# Nanobody substitutions against an ArnR1-like winged helix-turn-helix protein

The target is an ArnR1-like winged helix-turn-helix domain-containing protein.

Target sequence: MRRSKLEMYIDILEVLSMKGPLKLTHIMYRSNVNCNVLKDQLEFLIKNNMVEERILRREKIVYAISQRGITVLKTFREIKSVFPEEESNQLPPL

Starting nanobody, numbered sequentially like the target: QVQLQESGGGLVQAGGSLRLSCAASGSTSGIITRDWDRQAPGKQRELVATILALGTTKYADSVKGRFTISRDNAKNTVYLQMNSLKPEDTAVYYCNARRRLSDSTTYDYWGQGTQVTVSS

Modelled complex:
């Protein structure tokens, strides 16, 4: 299903928070987005210091959530918990 | 296959500035870094600045605060802005693109180099 940009950013942060540093292809698999979309999103997250791009032994690039990224993720979870989704999920079936 | 073309080198007085360009043609798929290296006469080639696939930059200690690497993805071009130049910065500057072939194997593409000469 189509996610908002914000939801996609949060999904990437969640994956990195749970799994630690990952290669691009592993993030792509776990987030189910095409390569070009994922690259654009990671560029935004890196530019805003929520994700760190690291190179290991000059050969391998991995992406890791930063402390700022953890803070953003926690803030999002707190905001989401104030607005219960159950009201939208309780719409009667047609 | 990637072909790299440097430009922007030249003669400049100490304290001056230059901007180098490195245009890439061909496929850039799988490129993990774009680098600037330099080699002064009688010295080994040294890494000056690196920009990673998604924009992270790193610099040699000798140029931190004076040089800035940047990239224009639409033009497939990487730049090196060199400020507060010193005679010690005199060298041939080479750009590099590194393609990842596997988790432990890479291939380097090099430009032909551009001369930078800093006079006192």
């Amino acid at each position: 299903m189509r996610r908002s940009k914000l939801e996609m950013y949060i999904d990437i942060l969640e994956v990195l928070s749970m799994k630690g540093p990952l290669k691009l292809t592993h993030i792509m698999y776990r987030s189910n987005v095409n390569c070009n979309v994922l690259k654009d999103q990671l560029e935004f997250l890196i530019k805003n210091n929520m994700v760190e791009e690291r190179i290991l032994r000059r050969e391998k690039i991995v992406y890791a959530i930063s402390q700022r990224g953890i803070t953003v993720l926690k803030t999002f979870r707190e905001i989401k918990s104030v607005f219960p989704e159950e009201e939208s999920n309780q719409l009667p079936p047609l | 296959q990637v072909q790299l073309q440097e430009s922007g080198g030249g003669l400049v007085q100490a304290g001056g500035s230059l901007r180098l360009s490195c245009a890439a043609s061909g496929s850039t798929s799988g490129i993990i870094t774009r680098d600037w290296d330099r080699q002064a006469p009688g010295k080994q080639r040294e890494l000056v600045a690196t920009i990673l696939a998604l924009g992270t930059t790193k610099y040699a200690d000798s140029v931190k605060g004076r040089f800035t690497i940047s990239r224009d993805n639409a033009k497939n071009t990487v730049y090196l802005q060199m400020n507060s130049l010193k005679p010690e910065d005199t060298a041939v500057y080479y750009c590099n693109a590194r393609r990842r072939l596997s988790d432990s194997t890479t291939y380097d593409y090099w430009g032909q180099g551009t001369q930078v000469t800093v006079s006192s």

All structures and binding outcomes here are computed predictions, not measurements.

## Design 1: R98P + D103Y

Predicted engagement by the R98P + D103Y variant wanes sharply against the reference, the best design so far, here the starting nanobody. In CDR3, R98 hydrogen-bonds to the backbone of target R58, while D103 only grazes target K23 and E59. Proline cannot donate that bond and may distort the loop, but the variant has no reliable pose to confirm this. Neither substitution is kept.

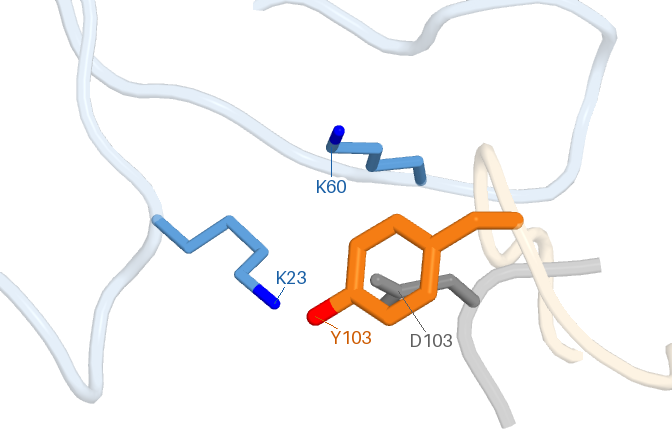
D103Y laid onto the reference pose near target K23 and K60, with the old side chain gray, the new one orange and target residues blue. Only one of the repeated predictions is pictured each time, with dashes for its possible hydrogen bonds; some don't hold up in repeat predictions, and the text doesn't count them.

## Design 2: L54F + T106R

Following L54F + T106R, the binder is expected to bind far less tightly, and both are dropped. L54 in CDR2 nestles among target K39, L42, E43 and I46 on a helix and E53 and Y63 on strands. Phenylalanine may be too bulky there, or arginine may upset the packing of CDR3's T106 on target E59.

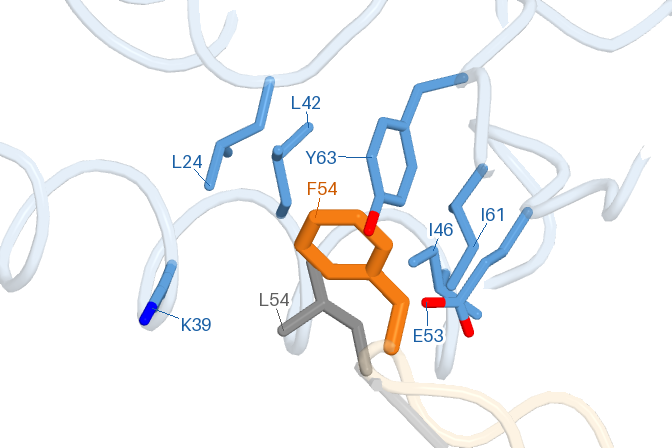
L54F laid onto the reference pose among target K39, L42, I46 and Y63.

## Design 3: L52I + G55P

L52I + G55P vs. the reference: much weaker in prediction, and not retained. In CDR2, L52 rests on target E53 and I55, and the backbone of G55 hydrogen-bonds to target E53. Proline lacks an amide hydrogen and isoleucine branches closer to the backbone, so either could disturb the loop's fit against this strand.

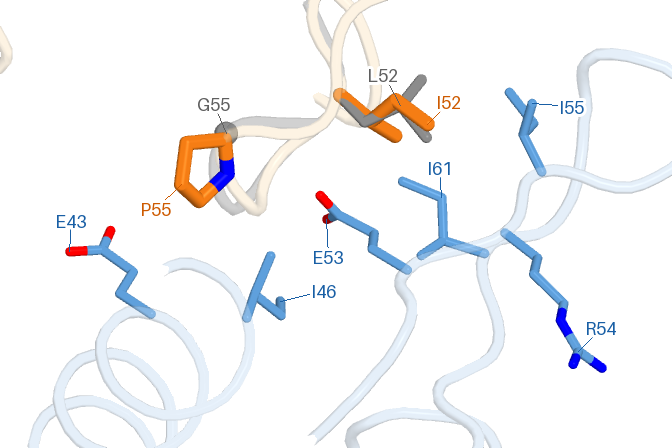
L52I + G55P laid onto the reference pose near target E53 and I55.

## Design 4: L52M + L54N + T56Y + K58M

With L52M + L54N + T56Y + K58M in place, modelled binding is far weaker, so the reference stands. Asparagine puts a polar amide where L54 meets target L42 and I46. Tyrosine replaces T56, which bonds to target E53 through both backbone and side chain. These look costlier than the methionines, especially as binder K58 only brushes target I55.

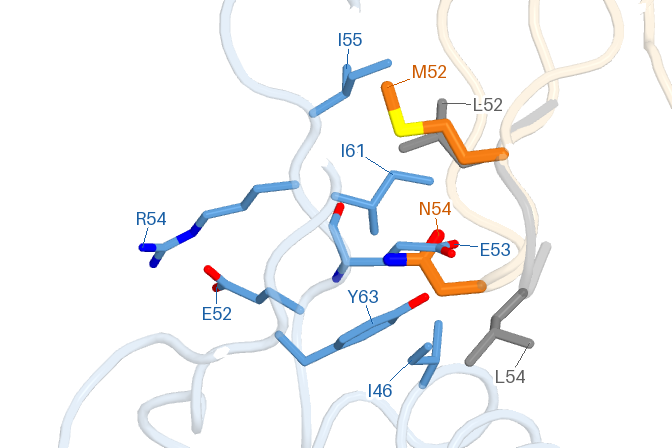
L54N + L52M laid onto the reference pose near target I46, E53, I55 and Y63.

## Design 5: D35T + G55K + S104L + T106V

The predicted effect of D35T + G55K + S104L + T106V on binding is about neutral. Binder K55 forms a salt bridge with target E43 but gives up glycine's backbone bond to target E53. V106 packs on target E59 as threonine does, while T35 and L104 make little or no contact.

Elsewhere, R98 gains a salt bridge with target E59, R100 bonds to the backbone of target R58, and both leave like-charged neighbours, but L52 loses target I55. Gains and losses seem to cancel, and the reference is unchanged.

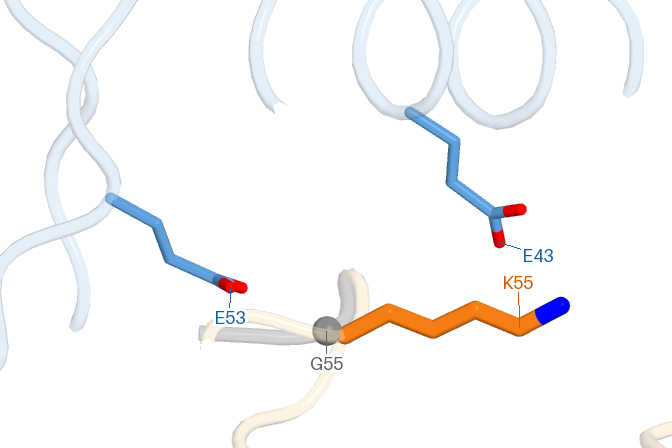
G55K with target E43 and E53.

## Design 6: L52P + L54Q + T56D + S104D

For the L52P + L54Q + T56D + S104D variant, predicted binding strength shrinks greatly, and nothing carries forward. Both CDR2 leucines give up their hydrophobic side chains. The aspartates bring negative charge to positions beside target E53 and E59, so repulsion may compound poorer packing.

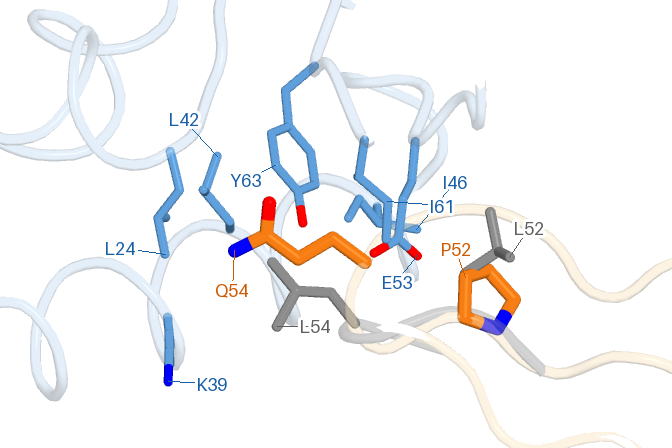
L54Q + L52P laid onto the reference pose near target L42, I46, E53 and Y63.

## Design 7: I32K + T33S

Modelled engagement by the I32K + T33S variant falls steeply, and the pair is discarded. In CDR1, I32 packs on target E59 and I61, whereas T33 just skims target I55. Lysine could in principle pair with the glutamate, but losing a nonpolar partner for target I61 plausibly matters more.

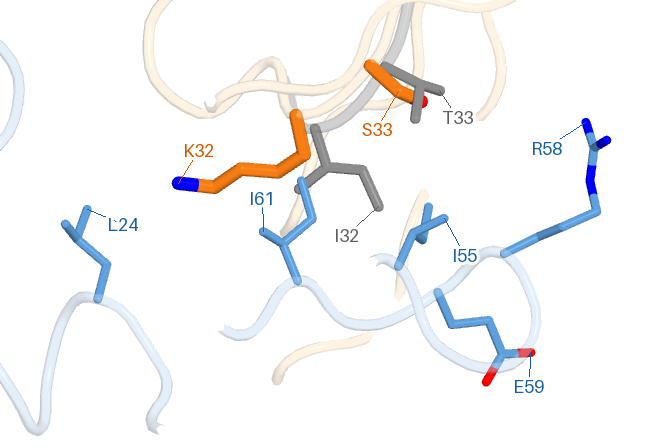
I32K + T33S laid onto the reference pose near target I55, E59 and I61.

## Design 8: R100K + D103E

Following R100K + D103E, the binder is predicted to bind more tightly. In CDR3, R100 sits close to the like charge of target K23, whereas K100 hydrogen-bonds to the backbone of target E59. E103, a methylene longer than aspartate, turns a glancing contact with target K23 into a salt bridge.

Both substitutions preserve charge, so better placement of those charges is the likely benefit, though their shares cannot be separated. This design becomes the reference.

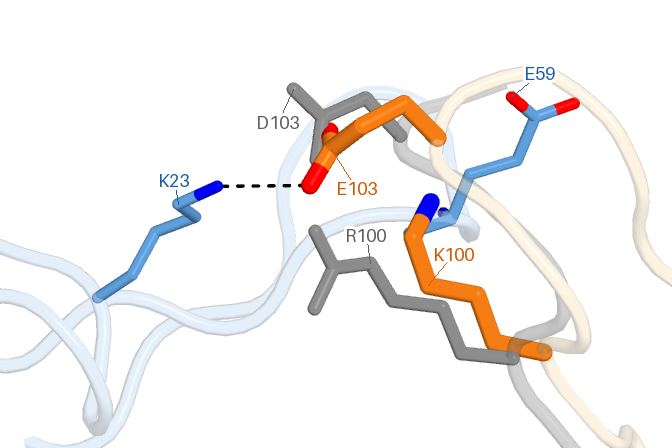
R100K + D103E with target K23 and E59.

## Design 9: T33K + L52A

T33K + L52A vs. the new reference: far weaker by prediction, and set aside. Alanine probably cannot reach across target E53 and I55 as L52 does. Lysine also puts a long, charged side chain where T33 originally skims that same isoleucine.

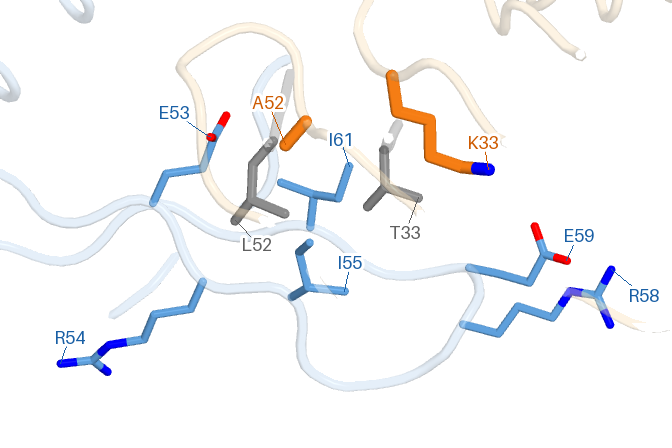
L52A + T33K with target E53, I55, E59 and I61.

## Design 10: L52S + L54R

With L52S + L54R in place, computed binding is much weaker, and the reference holds. Serine offers little surface to target I55, and arginine brings a positive charge among target L42, I46 and Y63, near target K39. Either could unseat CDR2, and no dependable pose emerges.

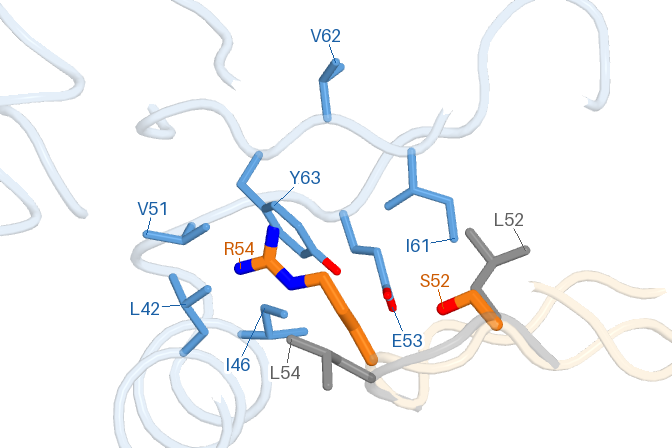
L54R + L52S laid onto the reference pose near target L42, I46, E53 and Y63.

## Design 11: I32Y + K100R + E103D + Y107E

The modelled effect of I32Y + K100R + E103D + Y107E is strongly negative, and none is adopted. The reversions remove the residues that bond to the backbone of target E59 and pair with target K23. Tyrosine may also crowd the spot where I32 meets target I61. Binder Y107 has no steady target contact, so contacts say little about its replacement.

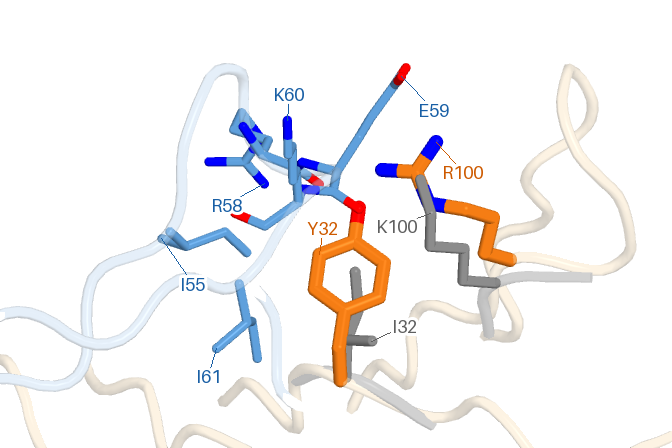
I32Y + K100R laid onto the reference pose near target R58, E59 and I61.

## Design 12: I32F + L52Y + L54I + R98N

For the I32F + L52Y + L54I + R98N variant, expected binding strength drops heavily, leaving the reference in place. The aliphatic contacts of CDR1 and CDR2 become aromatic or differently branched, and asparagine shortens the side chain with which R98 packs and bonds to target R58. Hydrophobicity alone may not suffice when shape changes, but no single cause is isolated.

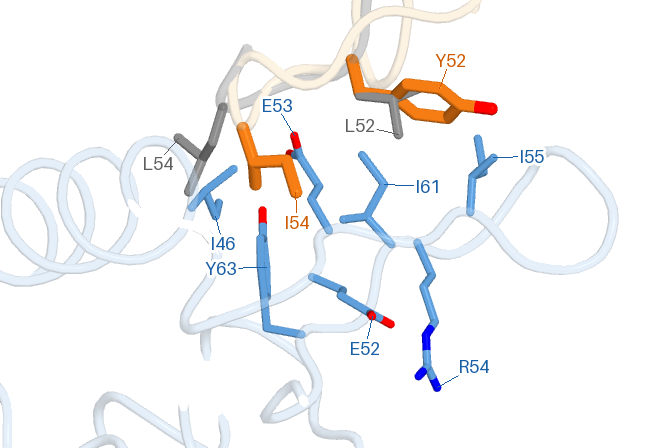
L54I + L52Y laid onto the reference pose near target I46, E53, I55 and Y63.

## Design 13: S29F + L52G + K100G + D108S

Predicted engagement by the S29F + L52G + K100G + D108S variant fades greatly, and all are rejected. The glycines strip away L52's packing on target E53 and I55 and K100's bond to target E59, and may loosen both loops. Binder S29 and D108 have no consistent target contact in the reference, making them less obvious causes.

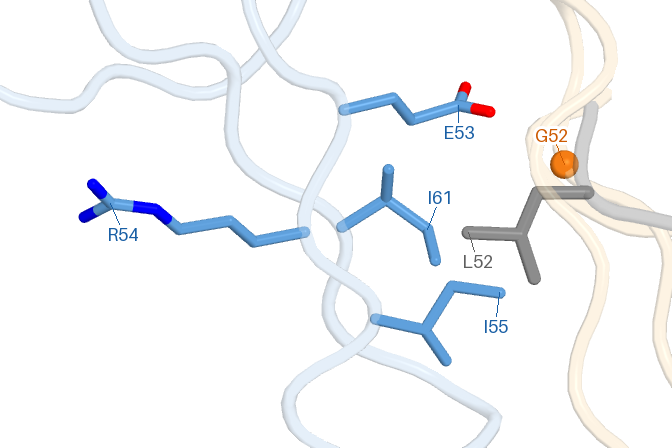
L52G with target E53, R54, I55 and I61.

## Design 14: I32V + L54F

Following I32V + L54F, the binder is expected to hold the target far less tightly, so neither stays. Valine trims the side chain that meets target E59 and I61. L54F now accompanies a large loss with a different partner than in design 2, which strengthens the suspicion that a ring fits poorly among target L42, I46 and Y63.

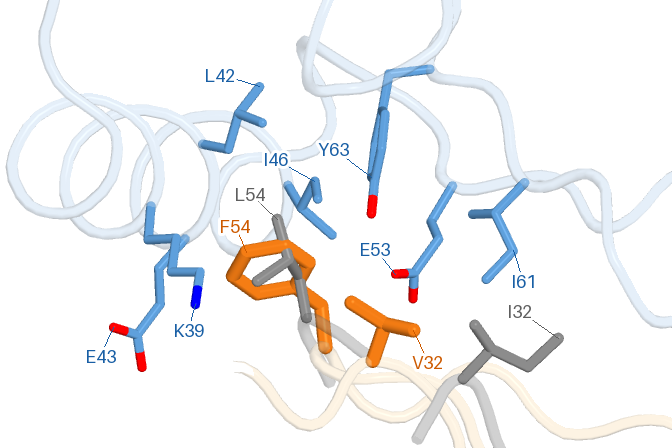
L54F + I32V with target L42, I46, I61 and Y63.

## Design 15: L52D + L54E + R98L + K100R

L52D + L54E + R98L + K100R vs. the reference: far weaker as modelled, and not taken forward. Acids replace both leucines next to target E53, probably trading packing for repulsion. CDR3 also loses the side chains that bond to the backbone of target R58 and E59.

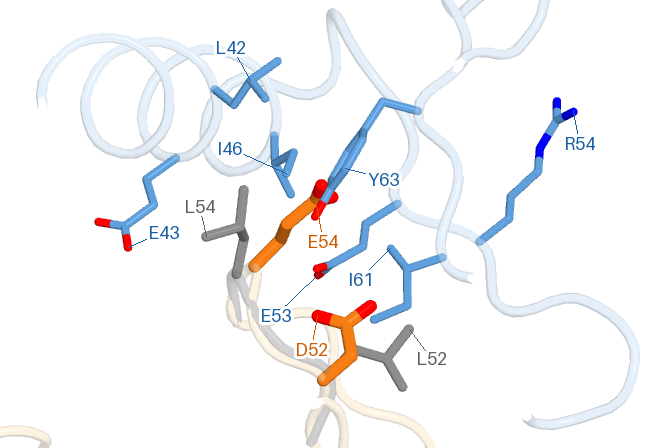
L54E + L52D laid onto the reference pose near target E43, I46, E53 and Y63.

## Design 16: L52E + T56K

With L52E + T56K in place, predicted binding is much weaker, and the reference remains. Both positions contact target E53. Glutamate would face a like charge, and lysine, although complementary, may be too long to reproduce the close hydrogen bond of T56's hydroxyl.

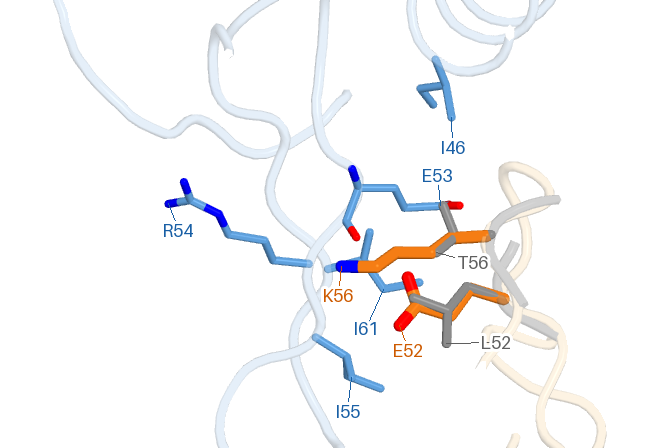
L52E + T56K laid onto the reference pose near target E53 and I55.

## Design 17: A53Y + R99K + S104H + T106A

The computed effect of A53Y + R99K + S104H + T106A on binding is positive. In CDR2, Y53 keeps alanine's backbone bond to target E53 and adds packing and a hydrogen bond with target K39. A tyrosine suits lysine, offering a ring to its aliphatic stem and a hydroxyl for bonding.

In CDR3, A106 still packs on target E59, H104 grazes it, and K99 makes no steady contact. The unchanged D108 gains a salt bridge with target R58. Y53 and this bridge are plausible contributors, though no substitution is tested alone. The whole set enters the reference.

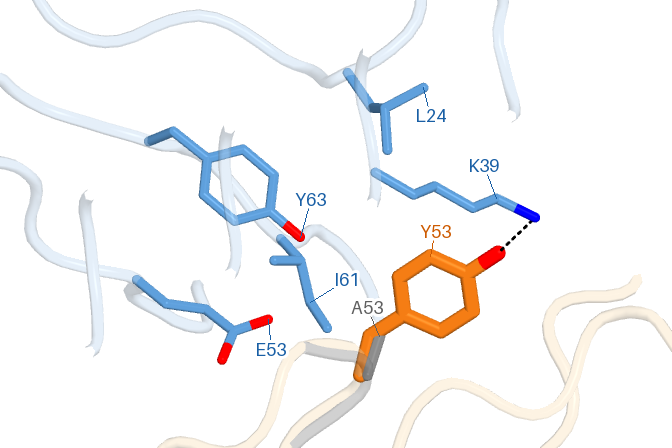
A53Y with target L24, K39, E53 and Y63.

## Design 18: Y53A + K100R + E103D + H104Y

For the Y53A + K100R + E103D + H104Y variant, modelled binding strength shrinks sharply, and the reference is retained. Alanine forfeits Y53's contacts with target K39, and arginine replaces the lysine bonded to target E59. E103 and H104 touch the target only lightly in this reference, so the changes at binder positions 53 and 100 are the more evident suspects.

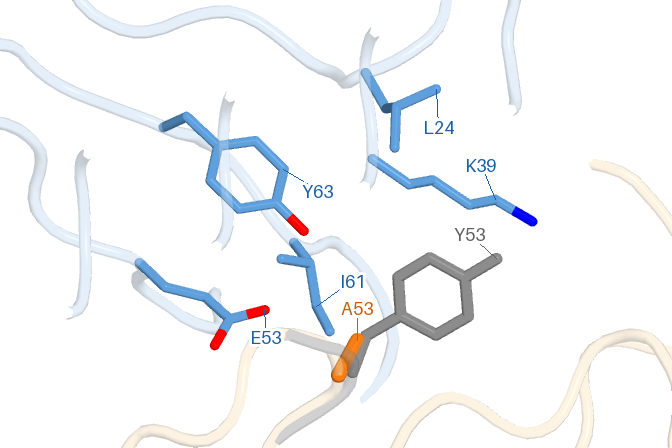
Y53A laid onto the reference pose near target K39, E53 and Y63.

## Design 19: L54M + G55R

Predicted engagement by the L54M + G55R variant wanes, and the pair is not kept. A pose survives, with flexible, nonpolar M54 retaining leucine's contacts and also packing on target E53. Binder R55 forms a salt bridge with target E43 but loses the backbone bond to target E53, as lysine does in design 5. L52 again slips off target I55, and D108 loses its bridge to target R58. The new charge pair apparently does not repay these losses.

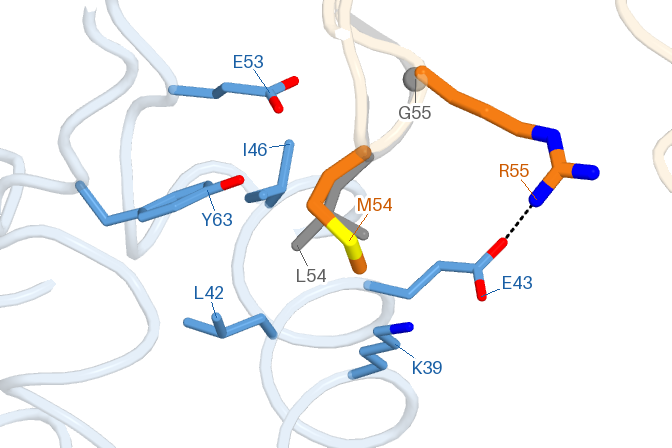
L54M + G55R with target L42, E43, I46, E53 and Y63.

## What this target wants from a binder

The best overall is design 17, carrying A53Y + R99K + R100K + D103E + S104H + T106A. It is predicted to bind far better than the starting nanobody, with moderate confidence in the interface.

Final sequence: QVQLQESGGGLVQAGGSLRLSCAASGSTSGIITRDWDRQAPGKQRELVATILYLGTTKYADSVKGRFTISRDNAKNTVYLQMNSLKPEDTAVYYCNARKKLSEHTAYDYWGQGTQVTVSS

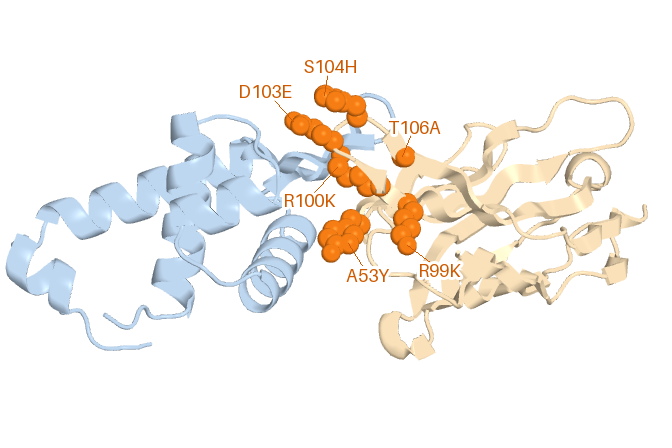
The final complex, with the target pale blue, the binder pale orange and side chains that differ from the start as orange spheres.

The predictions favor a CDR2 whose backbone, from Y53 through T56, hydrogen-bonds to target E53. They favor L52 against target E53, R54 and I55, Y53 against target K39, and L54 among target L42, I46 and Y63. Glycine at binder position 55 and threonine at 56 complete this fit, while I32 in CDR1 covers target E59 and I61.

In CDR3, the models favor well-placed charges: K100 bonded to the backbone of target E59, and D108 paired with target R58, on which R98 packs. E103 comes with a predicted gain, but its bridge to target K23 does not persist. A small side chain at binder position 106 suffices against target E59.

The predictions argue against replacing I32, L52 or L54, particularly with polar, charged or aromatic residues, and against proline in the contacting loops. A positive charge at binder position 55 reaches target E43 without a net predicted gain. Since every design combines substitutions, these preferences are inferences about individual positions.